# Fitting a nanobody to a PEGA domain surface

How does a binder hold a surface that mixes charged side chains with exposed nonpolar rings? This site, on a PEGA domain-containing protein from Alcaligenaceae, presents arginines, prolines and a tryptophan across its strands and loops. Covering the rings can be favorable, but burying an arginine's charge is costly unless something replaces the water around it.

The target sequence, possibly a single domain of the protein: MAVRVAVRPWGEVLINGRSRGVSPPLREISLAPGRYQVTVRNASAGDHSMTLTVAPDRPAVISHEFK

The starting nanobody (VHH): DVQLVESGGGLVQAGGSLRLSCAASGFTFSNSDMYWGRQAPGKGREWVSGISDDGNITAYASSVKGRFTISRDNAKNTLYLQMNNLKPEDTALYYCVKIEFIGGDGGSILGFKEYWGQGTQVTVSS

The two are predicted to dock like this:
Amino acid sequence: MAVRVAVRPWGEVLINGRSRGVSPPLREISLAPGRYQVTVRNASAGDHSMTLTVAPDRPAVISHEFK
Amino acid sequence: DVQLVESGGGLVQAGGSLRLSCAASGFTFSNSDMYWGRQAPGKGREWVSGISDDGNITAYASSVKGRFTISRDNAKNTLYLQMNNLKPEDTALYYCVKIEFIGGDGGSILGFKEYWGQGTQVTVSS
Repeated sequence: MAVRVAVRPWGEVLINGRSRGVSPPLREISLAPGRYQVTVRNASAGDHSMTLTVAPDRPAVISHEFK
Repeated sequence: DVQLVESGGGLVQAGGSLRLSCAASGFTFSNSDMYWGRQAPGKGREWVSGISDDGNITAYASSVKGRFTISRDNAKNTLYLQMNNLKPEDTALYYCVKIEFIGGDGGSILGFKEYWGQGTQVTVSS
């Protein structure tokens, strides 16, 4: 399943504690259906965490805006 | 209409310094997050450093942290990259990148689009 990713102005995206890269430019992550702990990390603004559920035929987005 | 024109590249010996500039036009520069990317010969594009629209949030790839400083002058619509202690591994075409975030009503971010300049060549000799 392709999960869209968009973090403003940018952030490192960790899935179950493992870094998948920095968005931008990272714009999607392939994940099997299931539940995931997601952390979005910006070195200046800190961390933001969420639980993501990935399901067949259900669009999922990892997004966050650091202020 | 988006135009990004990079300059300031050149040939420099290892340990040297260069300052890159990016002149931006065709959009409201002060509302746009920006980053520098680079592409070494035969390699994919690499994110180097990013800066928020107001300049208060910056980040660096681990390979350049402590050596490179990103900055912006919103009054002059210009993005900068100060590169110190340059290494041969820094040899690349350096690009200025504008980020346009795509969102819906209510402030949700749904995606983003990138606009790239033509690049400026940096060559670091040993």

Every structure here, and every gain, loss or tie, comes from computation rather than measurement. Residues are numbered sequentially along each chain, without an antibody numbering scheme.

In the starting model, the binder's Asp33 (CDR1) and Asp53 (CDR2) form salt bridges with target Arg8. CDR2 also meets target Trp10, while CDR3 lies across the strand bearing Ala6 and the loop bearing Pro24. Each mutant is made from, and compared with, the best design so far, called the parent. Substitutions always refer to the binder.

1. Once L110T is introduced in CDR3, the nanobody is predicted to bind about as tightly as before. Leu110 makes a backbone hydrogen bond to target Arg4, whereas the smaller, more polar threonine only grazes Arg4, Ala6 and Val61. Binder Ile109 also trades target Glu65 for Val7. The lost hydrogen bond seems to matter little, and the parent stays.

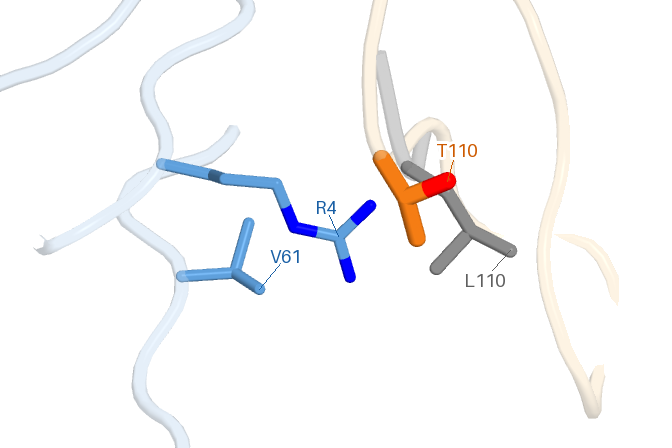
L110T beside target Arg4 and Val61, with the old side chain gray, the new one orange and target residues blue. Only one of the repeated predictions is pictured each time, with dashes for its possible hydrogen bonds; the discussion ignores those that don't recur across predictions.

2. The Y35F mutant's predicted grip on the target is tighter than before. In CDR1, Tyr35 only brushes target Pro24 and Pro25, but phenylalanine settles against Trp10 and Pro24. Removing the hydroxyl probably lets the ring sit among these nonpolar neighbors without burying a polar group. This mutant becomes the parent.

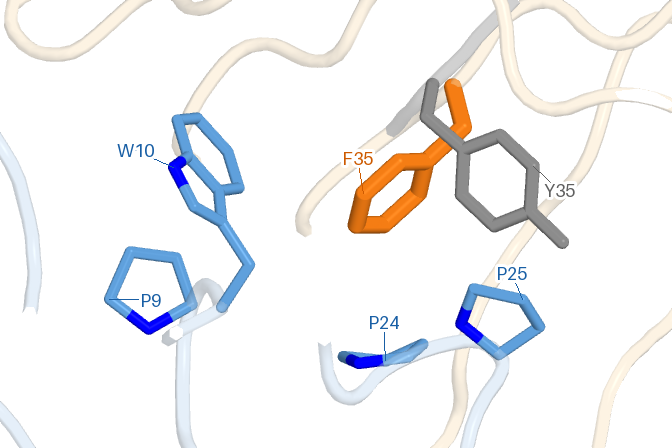
Y35F with target Pro9, Trp10, Pro24 and Pro25.

3. In the F101I mutant, predicted recognition of the target is far poorer than in the parent. Phe101 in CDR3 spans target Val7, Arg8, Pro9 and Pro24, linking separate stretches of chain. Isoleucine yields no reliable bound structure, so its contacts are unknown. Hydrophobicity alone seems insufficient, perhaps because a branched chain lacks the ring's reach and flat face. Phe101 stays.

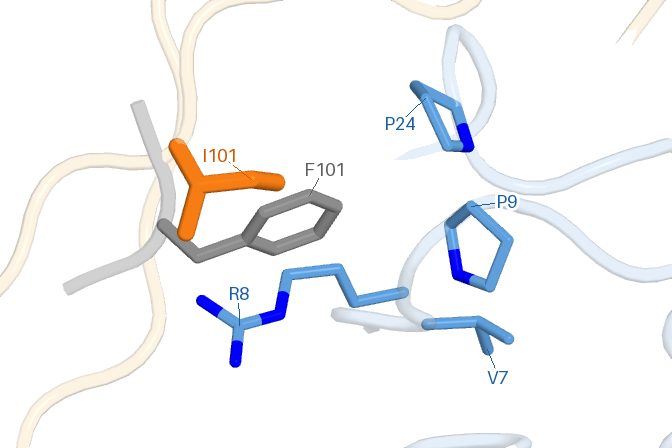
F101I with target Val7, Arg8, Pro9 and Pro24.

4. As a result of F112Y in CDR3, computed affinity decreases. Phe112 rests against target Ala6 and the stretch from Pro24 to Arg27, with a backbone hydrogen bond to Arg27. Tyrosine keeps much of this but exchanges packing on Pro25 and Leu26 for hydrogen bonds to their backbone, while binder Ile109 loses target Arg8. The new bonds may not repay the lost packing and the cost of stripping water from the hydroxyl. The parent is retained.

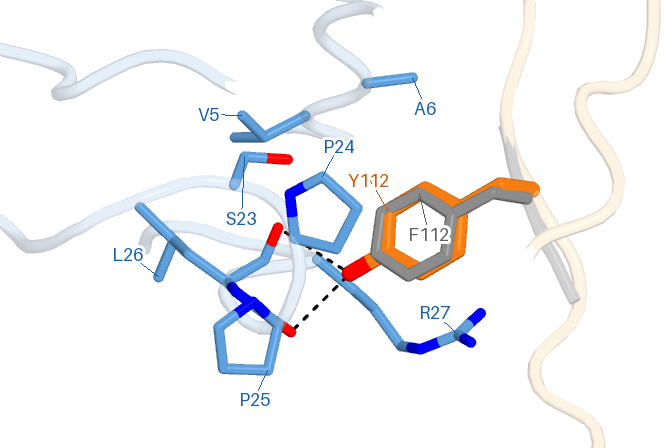
F112Y with target Ala6 and the segment from Ser23 to Arg27.

5. Once A59V and G111N are introduced, modelled binding becomes neither appreciably tighter nor weaker. Val59 in CDR2 touches target Trp10, as alanine does. In CDR3, Gly111 scarcely reaches target Ala6, whereas asparagine leans on Arg4. The extra bulk is accommodated without evident benefit, and neither substitution is kept.

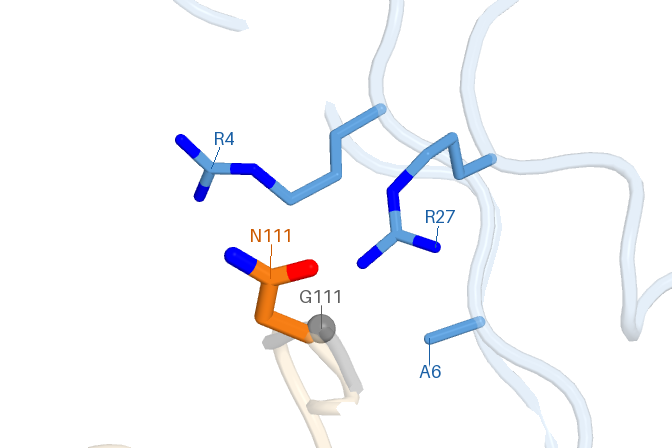
G111N with target Arg4, Ala6 and Arg27.

6. With T58V and F101S, the mutant's expected grip is far looser than before. Thr58 in CDR2 only skims target Trp10 and Ser44, while Phe101 is well packed around Arg8 and Pro9. No dependable complex emerges for the mutant. Replacing that ring with a small polar serine is the likelier cause, given F101I, although the effects are not separated. Both are discarded.

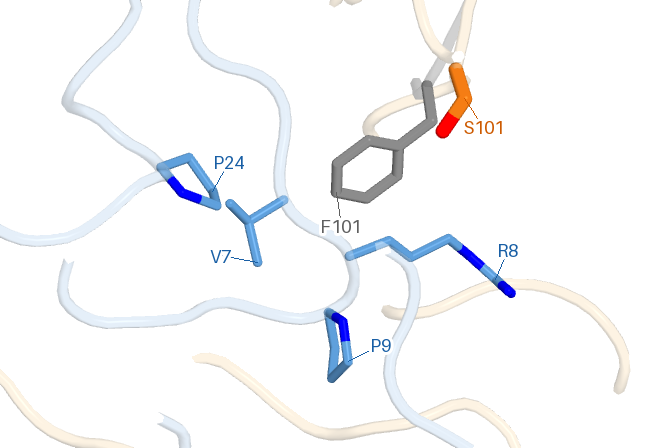
F101S with target Val7, Arg8, Pro9 and Pro24.

7. In the mutant carrying F35P and S52Q, computed recognition is much poorer than in the parent. The parent's Phe35 meets target Trp10 and Pro24, and its Ser52 in CDR2 meets Pro9; the mutant cannot be placed with confidence. Proline removes the aromatic ring and could distort the backbone, while glutamine could crowd a space that fits serine. Either might be responsible, and neither is kept.

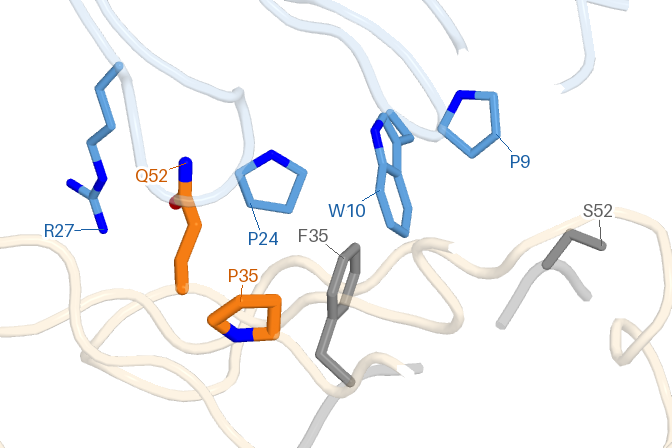
F35P and S52Q with target Pro9, Trp10, Pro24 and Arg27.

8. As a result of F112N, predicted affinity falls sharply, and no credible binding arrangement is found. A short polar amide presumably cannot replace the phenyl ring's broad contact with target Ala6 and Pro24 through Arg27. Taken with F112Y, this suggests that both size and nonpolar character matter here. The parent stands.

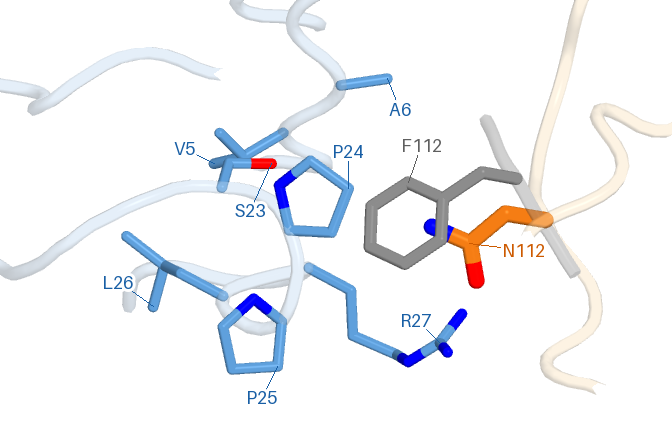
F112N overlaid on the parent's pose, near target Ala6 and Ser23 through Arg27.

9. Once I57V and L110F are introduced, predicted binding is about as tight as the parent's. In CDR2, shortening Ile57 exchanges target Pro9 and Trp10 for Ser44. Leu110 hardly touches target Arg4 and Ala6 in this parent, whereas phenylalanine packs against Arg4 and makes a backbone hydrogen bond to it. Elsewhere, binder Asp53 loses its salt bridge to Arg8, and binder Ile109 swaps Glu65 for Val7. Gains and losses may cancel, and the parent is unchanged.

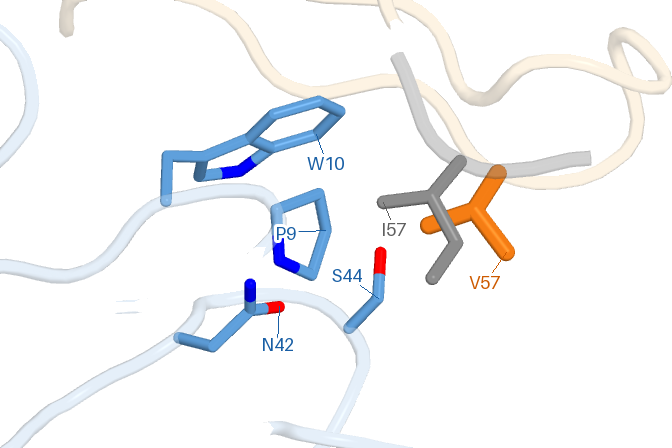
I57V with target Pro9, Trp10, Asn42 and Ser44.

10. With D33N and F112Y, the modelled grip is far looser, leaving no trustworthy structure to inspect. The parent's Asp33 touches target Pro9 and pairs with Arg8, and neutral asparagine cannot form that salt bridge. Since F112Y alone does less harm in this parent, losing the charge plausibly compounds the trouble at position 112. Neither substitution goes forward.

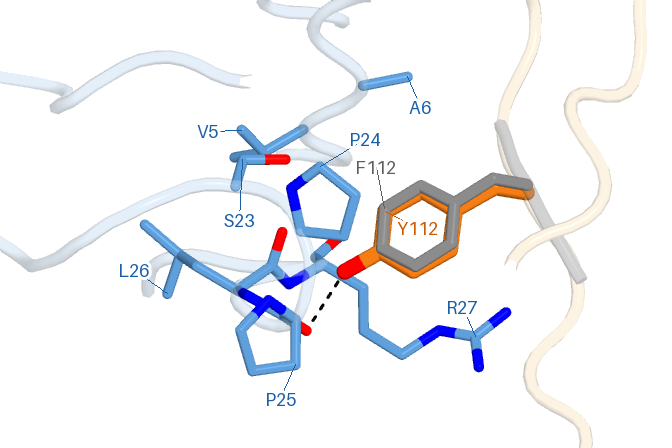
F112Y with target Val5, Ala6 and Ser23 through Arg27.

11. In the mutant combining F101L and F112V, predicted recognition is far below the parent's. The binder's Phe101 and Phe112 both reach target Pro24, one from the Arg8 side and the other from beside Leu26 and Arg27. Their replacements give no convincing complex. Smaller aliphatic chains probably leave this surface poorly covered, so the parent remains.

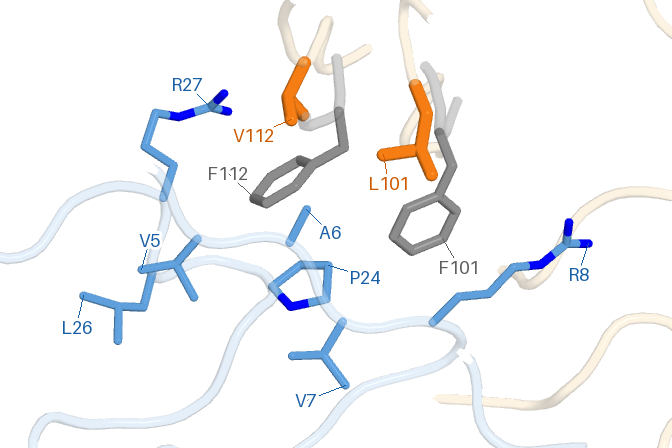
F101L and F112V overlaid on the parent's pose, near target Val5 through Arg8, Pro24, Leu26 and Arg27.

12. As a result of F101H and F112Y, expected affinity drops steeply. Both positions remain aromatic, yet the parent's packing around target Pro24 gives way to an uncertain placement. Histidine is smaller and more polar than phenylalanine, and may suit target Val7 and Pro9 poorly, adding to the tyrosine's penalty. Both substitutions are dropped.

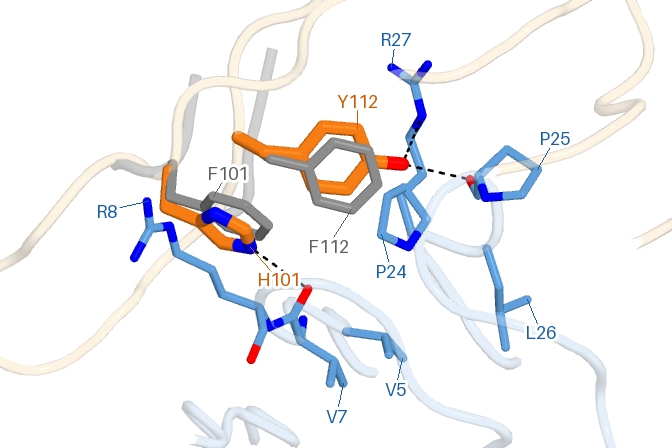
F101H and F112Y with target Val7, Arg8 and Pro24 through Arg27.

13. Once F101Y and F112R are introduced, the nanobody is predicted to become a much weaker binder, with no reliable contacts to read. Arginine would bring positive charge to where Phe112 meets target Arg27, and tyrosine would add a hydroxyl to the ring lying against target Val7 and Pro9. The pair cannot tell us whether Tyr101 alone is tolerated. The parent is kept.

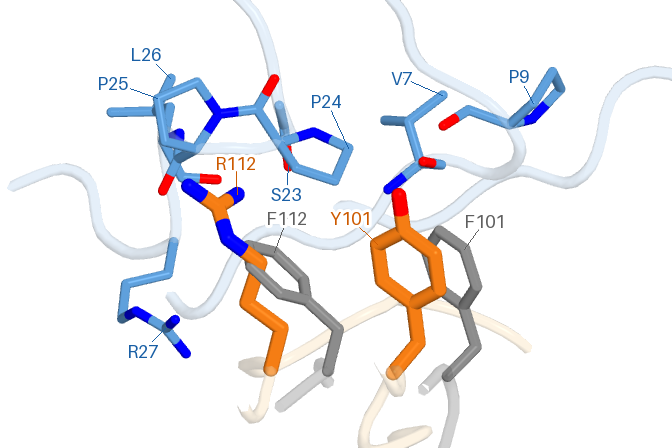
F101Y and F112R overlaid on the parent's pose, near target Val7, Pro9 and Ser23 through Arg27.

14. With T58K and L110F, the computed grip is tighter than before. Phenylalanine turns Leu110's glancing contact into packing against target Arg4, and binder Ile109 gains target Val7. Lys58, like the threonine, only brushes target Trp10, and the faint contact with Ser44 disappears. Aromatic rings often pair well with arginine, but L110F gives no net gain alongside I57V, so it cannot take sole credit. Both substitutions enter the parent.

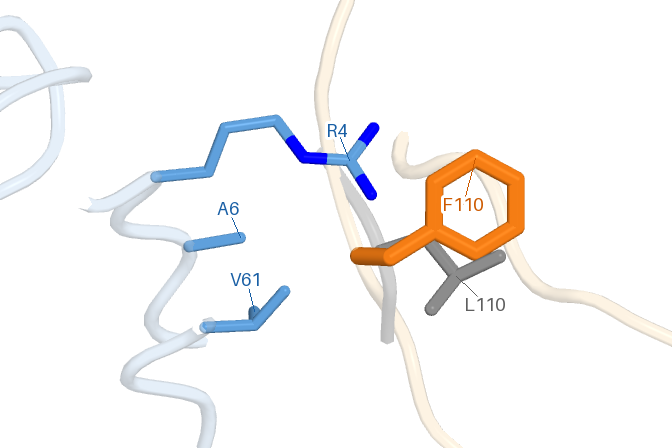
L110F with target Arg4, Ala6 and Val61.

15. In the mutant bearing I57W and A59I, predicted recognition improves over the parent. Ile57 here touches target Trp10 and Ser44; tryptophan keeps these and extends to Pro9, Asn42, Ala45, Phe66 and Lys67. Ile59 stays against target Trp10, and the binder's framework Trp47 gains target Pro24. Broader coverage by CDR2 is a plausible explanation, though each substitution's share is unknown. Both are carried forward.

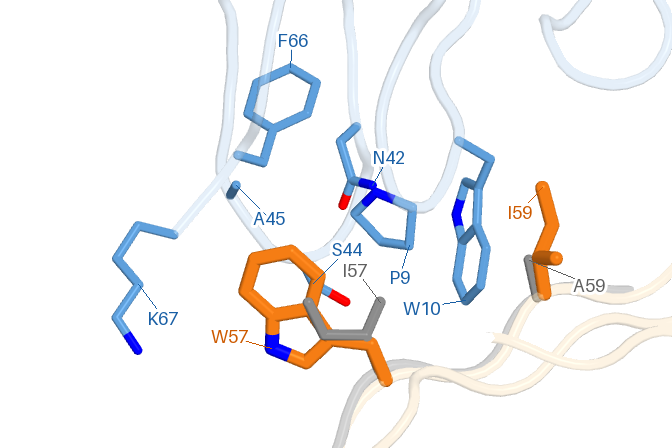
I57W and A59I with target Pro9, Trp10, Asn42, Ser44, Ala45, Phe66 and Lys67.

16. After W57Q and F110W, predicted affinity roughly holds. Gln57 retains only target Trp10 and Ser44 from tryptophan's packing, but hydrogen-bonds to Asn42. Trp110 lies against target Arg4 and adds Val61 while losing the backbone hydrogen bond to Arg4, and binder Phe101 loses target Pro9. The new interactions may offset the losses, so a large ring at 57 appears not to be essential. The parent stays.

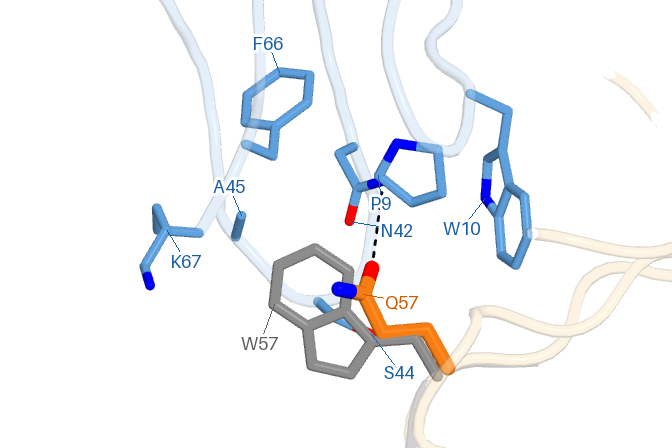
W57Q with target Pro9, Trp10, Asn42, Ser44, Ala45, Phe66 and Lys67.

17. Once F112Y is introduced into the present parent, the nanobody becomes a far weaker binder in the prediction. Phe112's fit against target Ala6 and Pro24 through Arg27 is replaced by no dependable arrangement. The hydroxyl again seems unwelcome, but the contacts do not explain why the penalty exceeds that in mutant 4. Phe112 is retained.

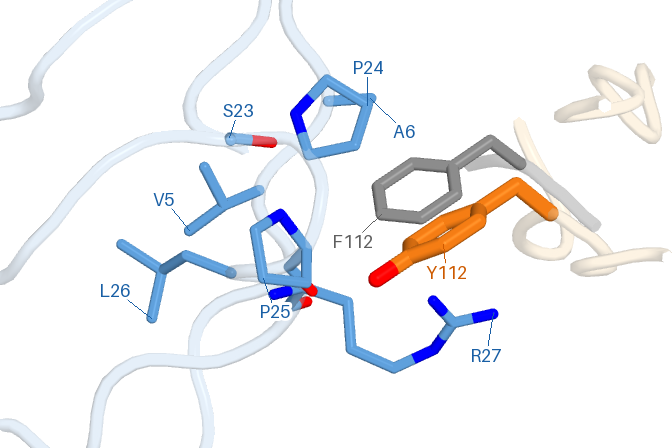
F112Y overlaid on the parent's pose, near target Ala6 and Ser23 through Arg27.

The best design overall is mutant 15, which carries Y35F, I57W, T58K, A59I and L110F. It is predicted to bind far better than the starting nanobody, with moderate confidence in the modelled interface.

Its sequence: DVQLVESGGGLVQAGGSLRLSCAASGFTFSNSDMFWGRQAPGKGREWVSGISDDGNWKIYASSVKGRFTISRDNAKNTLYLQMNNLKPEDTALYYCVKIEFIGGDGGSIFGFKEYWGQGTQVTVSS

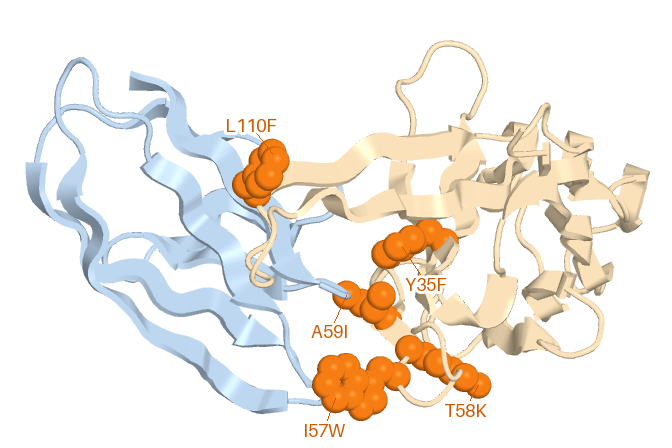
The whole final complex, with the target pale blue, the binder pale orange and side chains that differ from the start as orange spheres.

Against this target, the predictions favor nonpolar aromatic rings gathered around its Pro24. Binder Phe101 and Phe112 appear to carry the interface, since every mutant that alters either fares worse, and phenylalanine also outperforms tyrosine at binder position 35. Acidic side chains complement this core: in the final model, binder Asp33 and Asp53 pair with target Arg8, and binder Glu114 with target Arg27, although none is tested alone.

The binder's edges allow more variety. The predictions favor Trp57 together with Ile59 around target Trp10, and Lys58 together with Phe110, whose ring lies against target Arg4. They argue against shrinking the binder's rings at 101 and 112 or making them polar, even where a hydroxyl at 112 offers new hydrogen bonds. On the weaker evidence of paired substitutions, they also discourage neutralizing binder Asp33 or combining proline at 35 with glutamine at 52.